# Design review: a minibinder against an Eggerthellaceae RelE/ParE family toxin

The target is a type II toxin-antitoxin system RelE/ParE family toxin from Eggerthellaceae.

Target sequence: METLIARRSVTYRPKAAYDIESAVVCVGQVLDSPQAAKRRYEQLQDALVSLADIPTLGKRFDDELLTHHGMRTYRVGQYRLFYAFTEEALTLWRVLYTRHDLDDYALMSLDD

Starting minibinder: DDDEEEEEEVTKKIFAALPGLFEAIEELNKKGKSSGDAKKKALKFAKKYAKLMKENGEKSPRVEKLFKAIEKKKQ

Here is the predicted structure of the unmutated complex.
Amino acid sequence: METLIARRSVTYRPKAAYDIESAVVCVGQVLDSPQAAKRRYEQLQDALVSLADIPTLGKRFDDELLTHHGMRTYRVGQYRLFYAFTEEALTLWRVLYTRHDLDDYALMSLDD
Amino acid sequence: DDDEEEEEEVTKKIFAALPGLFEAIEELNKKGKSSGDAKKKALKFAKKYAKLMKENGEKSPRVEKLFKAIEKKKQ
Repeated sequence: METLIARRSVTYRPKAAYDIESAVVCVGQVLDSPQAAKRRYEQLQDALVSLADIPTLGKRFDDELLTHHGMRTYRVGQYRLFYAFTEEALTLWRVLYTRHDLDDYALMSLDD
Repeated sequence: DDDEEEEEEVTKKIFAALPGLFEAIEELNKKGKSSGDAKKKALKFAKKYAKLMKENGEKSPRVEKLFKAIEKKKQ
């Protein structure tokens, strides 16, 4: 559950909210097993708390598919977080889930 | 409390709304209970989530599909 209060605040780009829905809400799966969706949500939250405390846990990621330098990536089960950080905040930019639902448009862009 | 409260608050509300939705659907899946109340609750959470996403400038296509699927369930 919650193991620690993150030192940095966690913020989310608008696209990350869309990504989390895509990673966590698969309509058929949620209807059949909402507990599985809840577990994926909890894994994601736990990872974000850990990264907010120790953001260098993720690997550097040069941006071929994301428009920002200084991004890091961190794997959580079946998905990968793309984030940046400052002393005060961890900013989640994208979440890519490699299950079938996400591959269609997962890395479309951070663009804009 | 000034002009500075922003999208940050909305996105946190978006994440926080998902567990309640999942719990409401879990309740809806328990046959033998009054599904009218459970259905109404699940629709309320799905609508709230979609509204928050819209305020965040994003679409919520999966939750909107989920809303429609719940709406079609017989009571």

All structures, and every judgement that binding rises, falls or holds, are computed rather than measured.

## Step 1: p.Tyr49Ser

Tyr49, in binder helix 2, lies against target Glu21 and hydrogen-bonds to it. The p.Tyr49Ser mutation appears highly detrimental to predicted binding, so the starting design remains the current lead. The variant cannot be placed reliably on the target. Serine keeps a hydroxyl but is probably too short to deliver it to the glutamate.

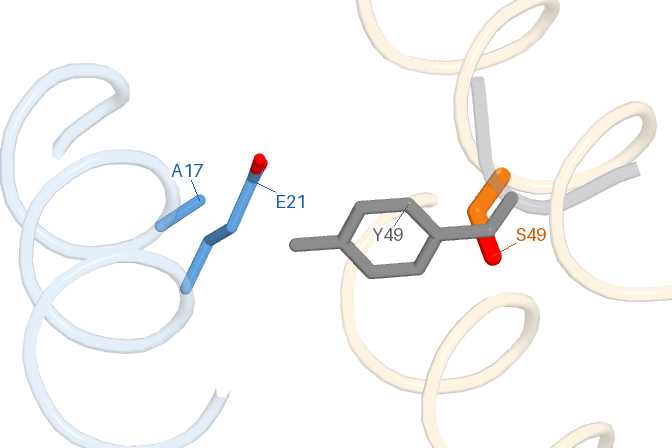
Close-up of p.Tyr49Ser, overlaid on the earlier pose, with the old side chain gray, the new one orange and target Ala17 and Glu21 blue. Each close-up shows one of several predicted models, with close polar atoms joined by dashes; only those that persist from model to model count as bonds in the text.

## Step 2: p.Leu18Trp

This step evaluates p.Leu18Trp in binder helix 1, where leucine rests against target Tyr41. The variant is predicted to bind far more weakly than the current lead and is dropped. No dependable complex emerges. Both side chains are hydrophobic, which suggests that the indole is too bulky for the site.

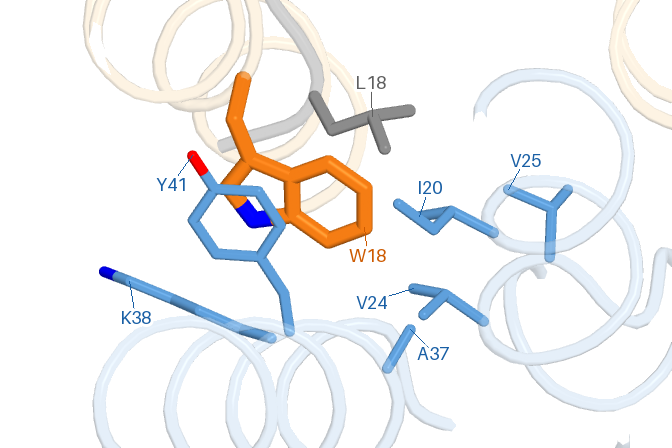
p.Leu18Trp, overlaid on the earlier pose, among target Ile20, Val24, Val25, Ala37, Lys38 and Tyr41.

## Step 3: p.Glu8Asp

Glu8, early in binder helix 1, contacts target Thr11. With p.Glu8Asp, the modelled association seems to deteriorate sharply, and the current lead stands. The variant's placement is uncertain. Aspartate keeps the charge but suits helices less well, which may matter; the original contact alone does not explain so large a loss.

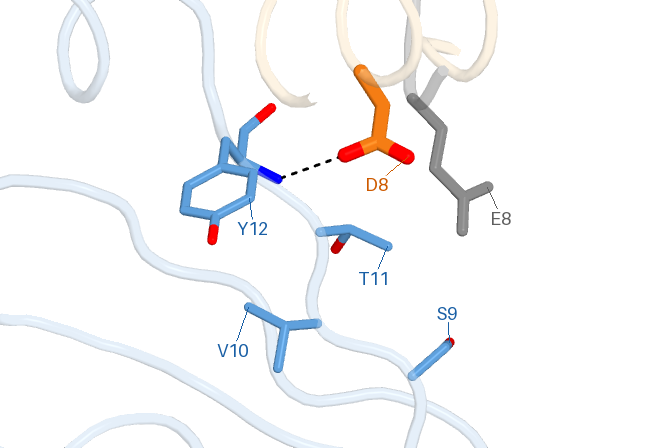
p.Glu8Asp beside target Ser9, Val10, Thr11 and Tyr12.

## Step 4: p.Asn56Ser

Asn56, in binder helix 2, only grazes target Pro14 and Ala17. One would expect p.Asn56Ser to bind more weakly than the current lead, so asparagine stays.

Serine grazes Ala17 alone. Binder helix 1 gains contacts, but in helix 3 Pro61 leaves target Tyr18, and Arg62 loses both its contact with target Val25 and its backbone hydrogen bond to target Glu21. The smaller residue may let the binder settle differently, at the expense of helix 3.

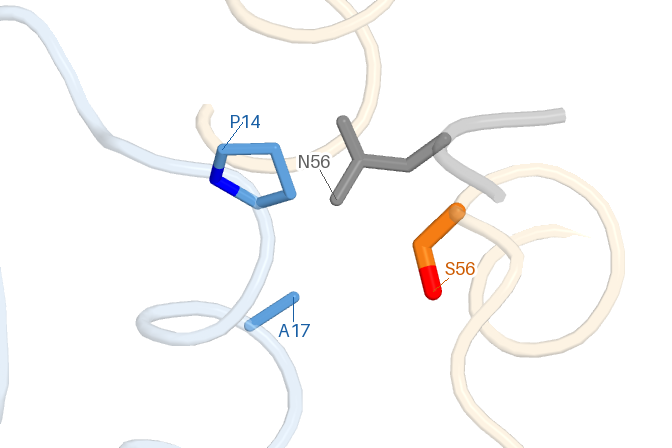
p.Asn56Ser near target Pro14 and Ala17.

## Step 5: p.Arg62Ser

Arg62, in binder helix 3, runs along target Glu21, Ser22 and Val25, and its backbone hydrogen-bonds to Glu21. The p.Arg62Ser mutation appears very damaging to computed binding and is set aside. No trustworthy binding mode remains, plausibly because serine supplies neither arginine's long contact surface nor its positive charge near the glutamate.

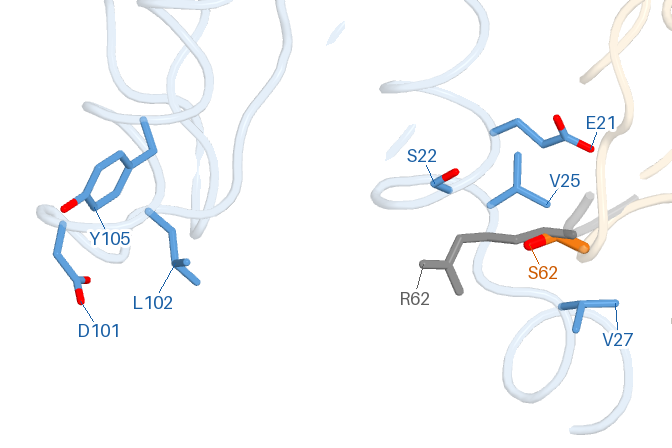
p.Arg62Ser with target Glu21, Ser22, Val25, Val27, Asp101, Leu102 and Tyr105.

## Step 6: p.Ile70Val

Next, p.Ile70Val trims a residue in binder helix 3 that just brushes target Leu31. This binder is predicted to bind much more weakly than the current lead, which is retained. Its position on the target is unresolved. So faint a contact hardly explains the result, though isoleucine may support the binder's own helical packing.

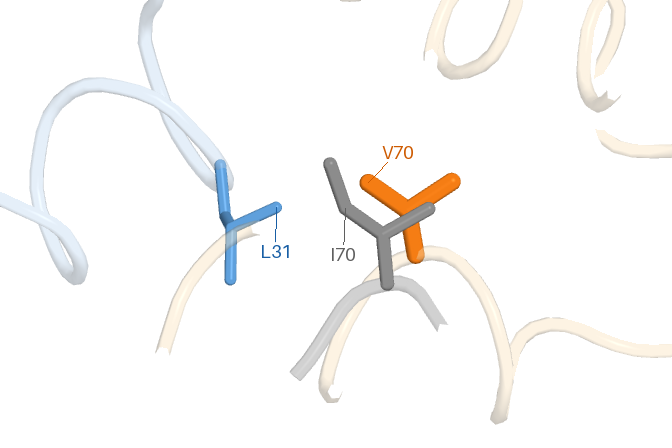
p.Ile70Val next to target Leu31.

## Step 7: p.Val63Leu

Val63, in binder helix 3, sits against target Glu21 and Val25, with a backbone hydrogen bond to Glu21. With p.Val63Leu, the predicted association seems to deteriorate, and valine is kept.

Leucine still touches Glu21 but loses Val25 and the hydrogen bond. Binder Arg62 trades its own backbone bond to Glu21 for a salt bridge, and binder Pro61 leaves target Tyr18. The longer side chain probably nudges the start of helix 3 out of position.

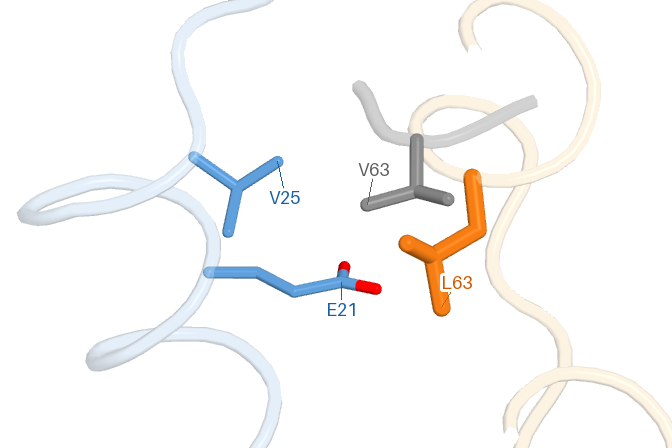
p.Val63Leu facing target Glu21 and Val25.

## Step 8: p.Phe15Val

Phe15, in binder helix 1, contacts target Tyr12 and Ile20, and its backbone hydrogen-bonds to target Tyr41. One would expect p.Phe15Val to bind more tightly than the current lead, which it replaces.

Valine preserves those interactions and also nestles against Tyr41, while binder Thr11 gains a hydrogen bond to the backbone of target Tyr12. A compact hydrophobic side chain may let the helix seat more closely.

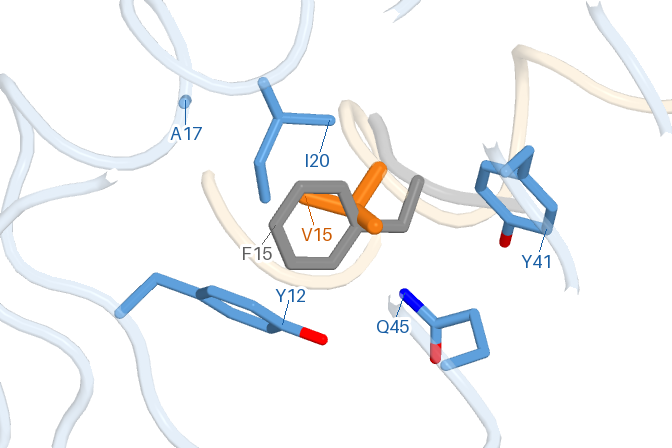
p.Phe15Val among target Tyr12, Ala17, Ile20, Tyr41 and Gln45.

## Step 9: p.Arg62Asn

Binder Arg62 retains its earlier contacts and now also hydrogen-bonds to target Ser22. In the predictions, p.Arg62Asn appears strongly detrimental to binding, so it is not adopted. The variant has no well-defined docking position. Asparagine, like serine, is short and neutral, suggesting that polarity cannot substitute for arginine's reach or charge.

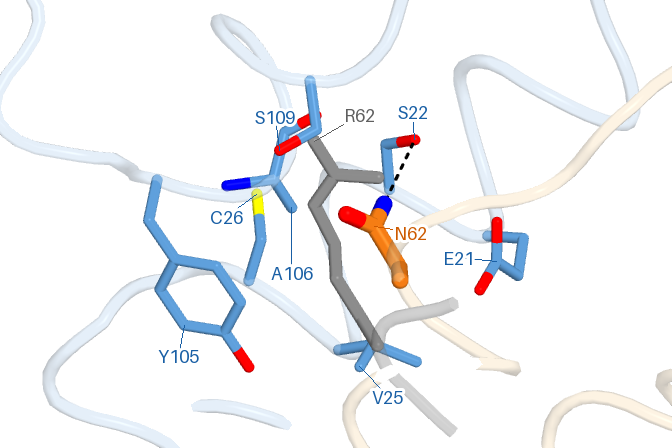
p.Arg62Asn with target Glu21, Ser22, Val25 and their neighbours.

## Step 10: p.Ala16Gln

This step evaluates p.Ala16Gln in binder helix 1, where alanine makes marginal contact with target Tyr41. The variant is predicted to bind more strongly and becomes the current lead, with Val15 carried along.

Glutamine's contact with Tyr41 is still marginal. Elsewhere, binder Glu7 forms a salt bridge with target Arg13, and binder Glu7 and Thr11 reach target Pro14, although that threonine loses its hydrogen bond to target Tyr12. The benefit therefore looks indirect, perhaps a small shift of helix 1.

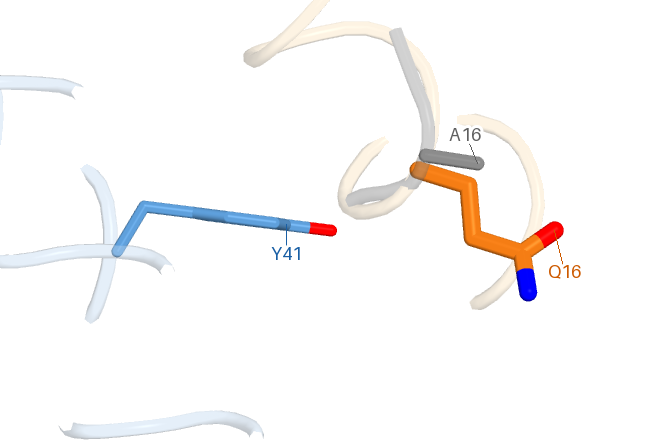
p.Ala16Gln beside target Tyr41.

## Step 11: p.Glu8Ala

Binder Glu8 now lies against target Thr11 and Arg13, with a backbone hydrogen bond to the former and a salt bridge to the latter. With p.Glu8Ala, the computed association seems to hold, leaving the current lead unchanged.

Alanine only skims target Thr11 and Tyr12, and binder Thr11 loses target Pro14. The salt bridge seems dispensable. Alanine's preference for helices could explain its contrast with aspartate, though they are tested in different backgrounds.

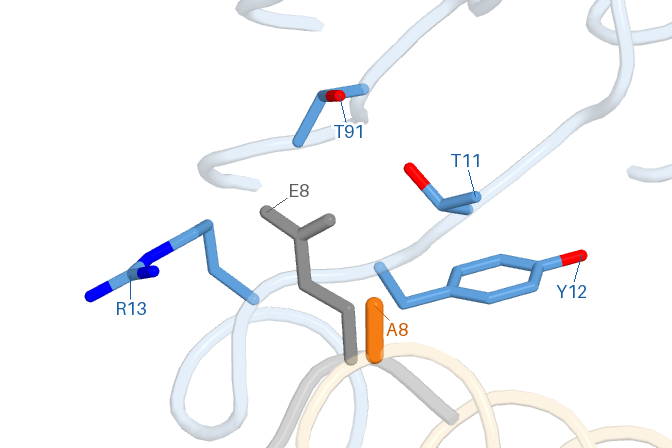
p.Glu8Ala near target Thr11, Tyr12, Arg13 and Thr91.

## Step 12: p.Leu66Val

Leu66, in binder helix 3, covers target Val27, Val30 and Leu31. One would expect p.Leu66Val to bind far more weakly than the current lead, so leucine stays. The modelled complex is unreliable. Valine is probably too short to fill this hydrophobic patch.

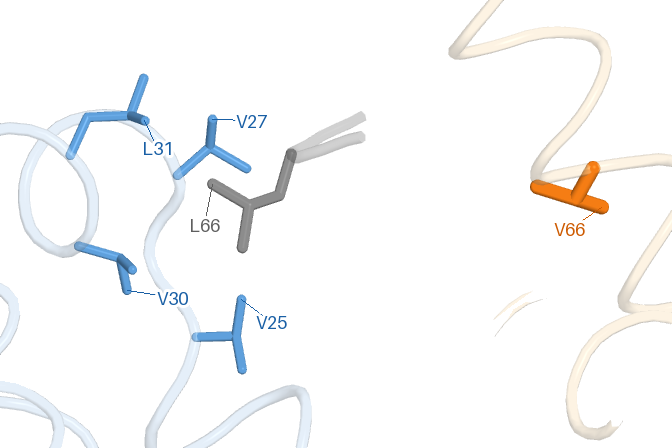
p.Leu66Val, overlaid on the earlier pose, with target Val25, Val27, Val30 and Leu31.

## Step 13: p.Glu26Ile

Glu26, in binder helix 1, leans on target Pro34 and Gln35. The p.Glu26Ile mutation appears severely detrimental to predicted binding and is discarded.

Isoleucine keeps these contacts. Binder Phe22 gains target Tyr41 and binder Ile25 gains target Leu31, while binder Glu7 loses its salt bridge. These shifts do not clearly account for the drop; removing a negative charge near target Lys38 may contribute.

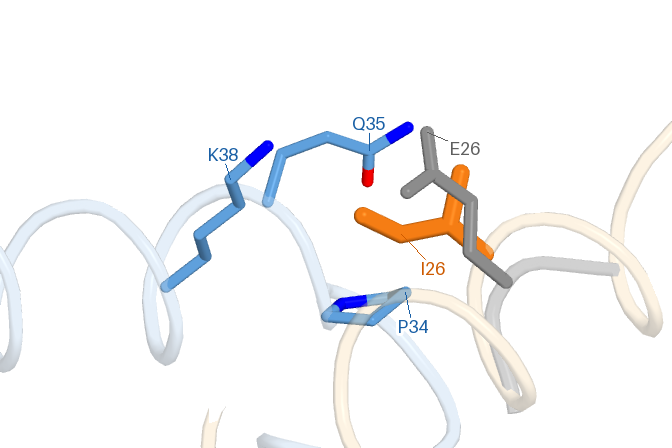
p.Glu26Ile beside target Pro34, Gln35 and Lys38.

## Step 14: p.Glu26Arg

Here p.Glu26Arg reverses the charge of the same binder residue, next to target Pro34 and Gln35. This binder is predicted to bind much more weakly than the current lead and is not kept. No convincing arrangement is found. Repulsion from target Lys38 is plausible, and both replacements fit a preference for an acidic side chain.

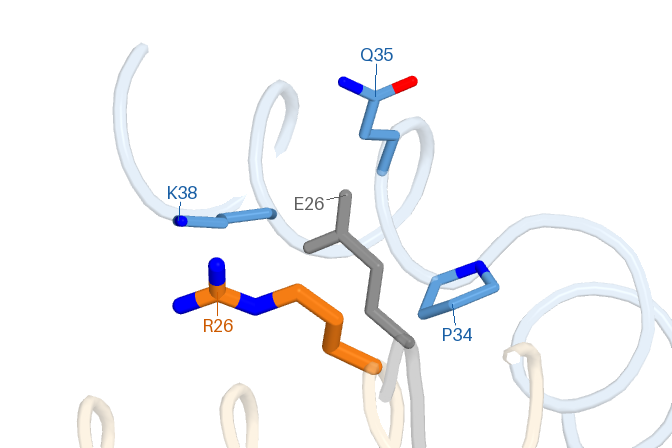
p.Glu26Arg, overlaid on the earlier pose, with target Pro34, Gln35 and Lys38.

## Step 15: p.Glu58Met

Glu58, in the binder loop between helices 2 and 3, touches target Pro14. With p.Glu58Met, the modelled association seems about unchanged, and the current lead stands.

Methionine moves to target Tyr18. The backbone of binder Lys59 hydrogen-bonds to that tyrosine, and binder Ser60 bonds to target Glu21. However, binder Glu7 loses its salt bridge, and binder Met53 and Asn56 lose target Ala17 and Pro14, respectively. Gains and losses presumably cancel.

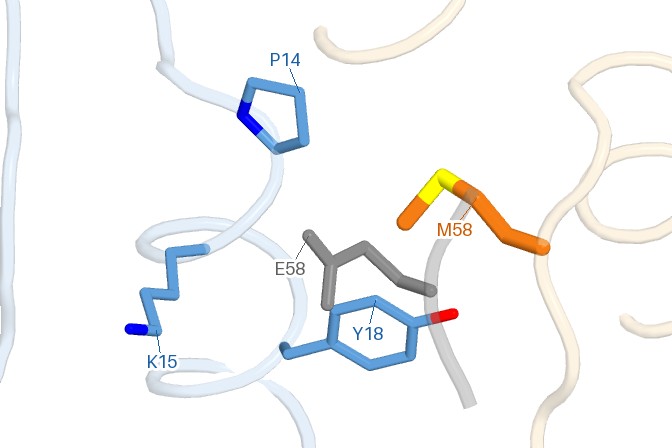
p.Glu58Met near target Pro14, Lys15 and Tyr18.

## Step 16: p.Lys65Tyr

Lys65, in binder helix 3, lies against target Val27. One would expect p.Lys65Tyr to bind far less tightly than the current lead, so lysine remains. The variant's orientation is poorly determined. A rigid ring may not fit where the flexible lysine does, or the charge may matter.

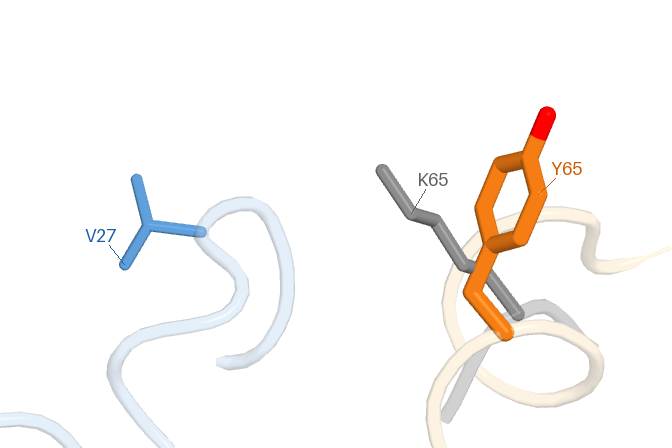
p.Lys65Tyr next to target Val27.

## Step 17: p.Lys59Glu

Binder loop residue Lys59 makes only glancing contact with target Tyr18 and Glu21. The p.Lys59Glu mutation appears inconsequential for predicted binding and is not carried forward.

Glutamate stays equally peripheral, which probably explains the tolerance. Binder Glu8 gains a hydrogen bond to target Thr11 and binder Glu26 a salt bridge to target Lys38, while binder Tyr49 loses its packing against Glu21.

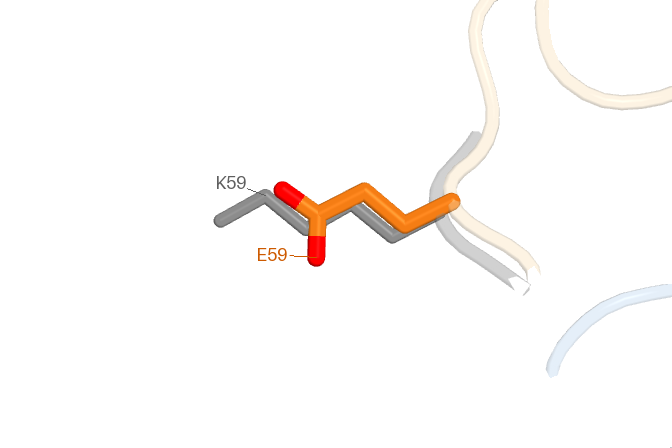
p.Lys59Glu, with no target residue close enough to be drawn.

## Step 18: p.Glu4Ile

This step evaluates p.Glu4Ile near the start of binder helix 1, where glutamate contacts target Arg13. The variant is predicted to bind more strongly than the current lead and takes its place. Isoleucine scarcely reaches Arg13, so the contacts do not explain the gain. It might ease charge repulsion within the binder's very acidic N-terminus.

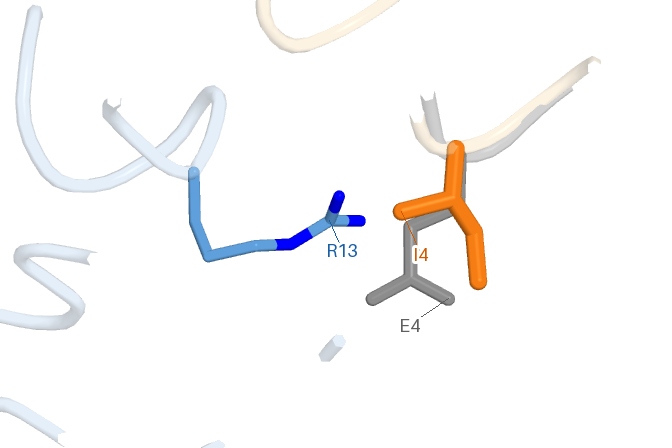
p.Glu4Ile beside target Arg13.

## The resulting design: p.Glu4Ile/p.Phe15Val/p.Ala16Gln

The best design overall carries p.Glu4Ile/p.Phe15Val/p.Ala16Gln, all in helix 1, and is predicted to bind far better than the starting design, through a confidently modelled interface.

Final sequence: DDDIEEEEEVTKKIVQALPGLFEAIEELNKKGKSSGDAKKKALKFAKKYAKLMKENGEKSPRVEKLFKAIEKKKQ

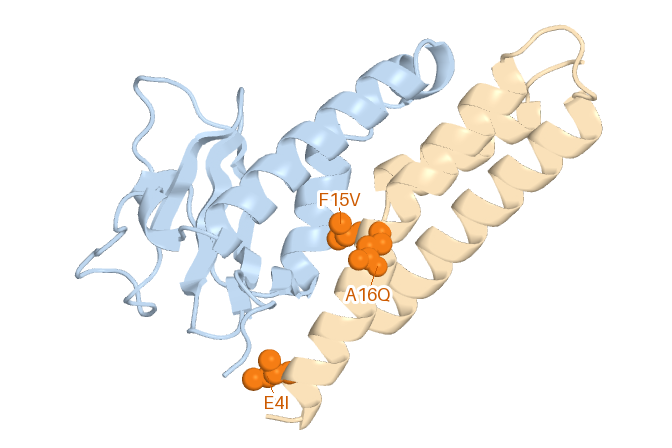
The final complex, with the target pale blue, the binder pale orange and the side chains of p.Glu4Ile/p.Phe15Val/p.Ala16Gln as orange spheres.

## What this target wants from a binder

The predictions favor closely fitted hydrophobic side chains: a compact binder Val15 against target Tyr12, Ile20 and Tyr41, binder Leu18 on Tyr41, and binder Leu66 across target Val27, Val30 and Leu31. Binder Phe22 and Ile25 extend this surface but are untested.

Around target Glu21, they favor the binder's hydrogen-bonding Tyr49, long cationic Arg62 and small branched Val63. Near target Gln35 and Lys38, they favor an acidic binder Glu26. Binder Ile4 and Gln16 seem to help indirectly, while Ala8, Met58 and Glu59 are each tolerated.

On the binder, the predictions argue against shortening residues 49, 62 or 66, enlarging 18 or 63, removing the acid at 26, or placing aspartate at 8 or tyrosine at 65. They also favor keeping Asn56 and Ile70, since a faint contact with the target does not make a residue safe to trim.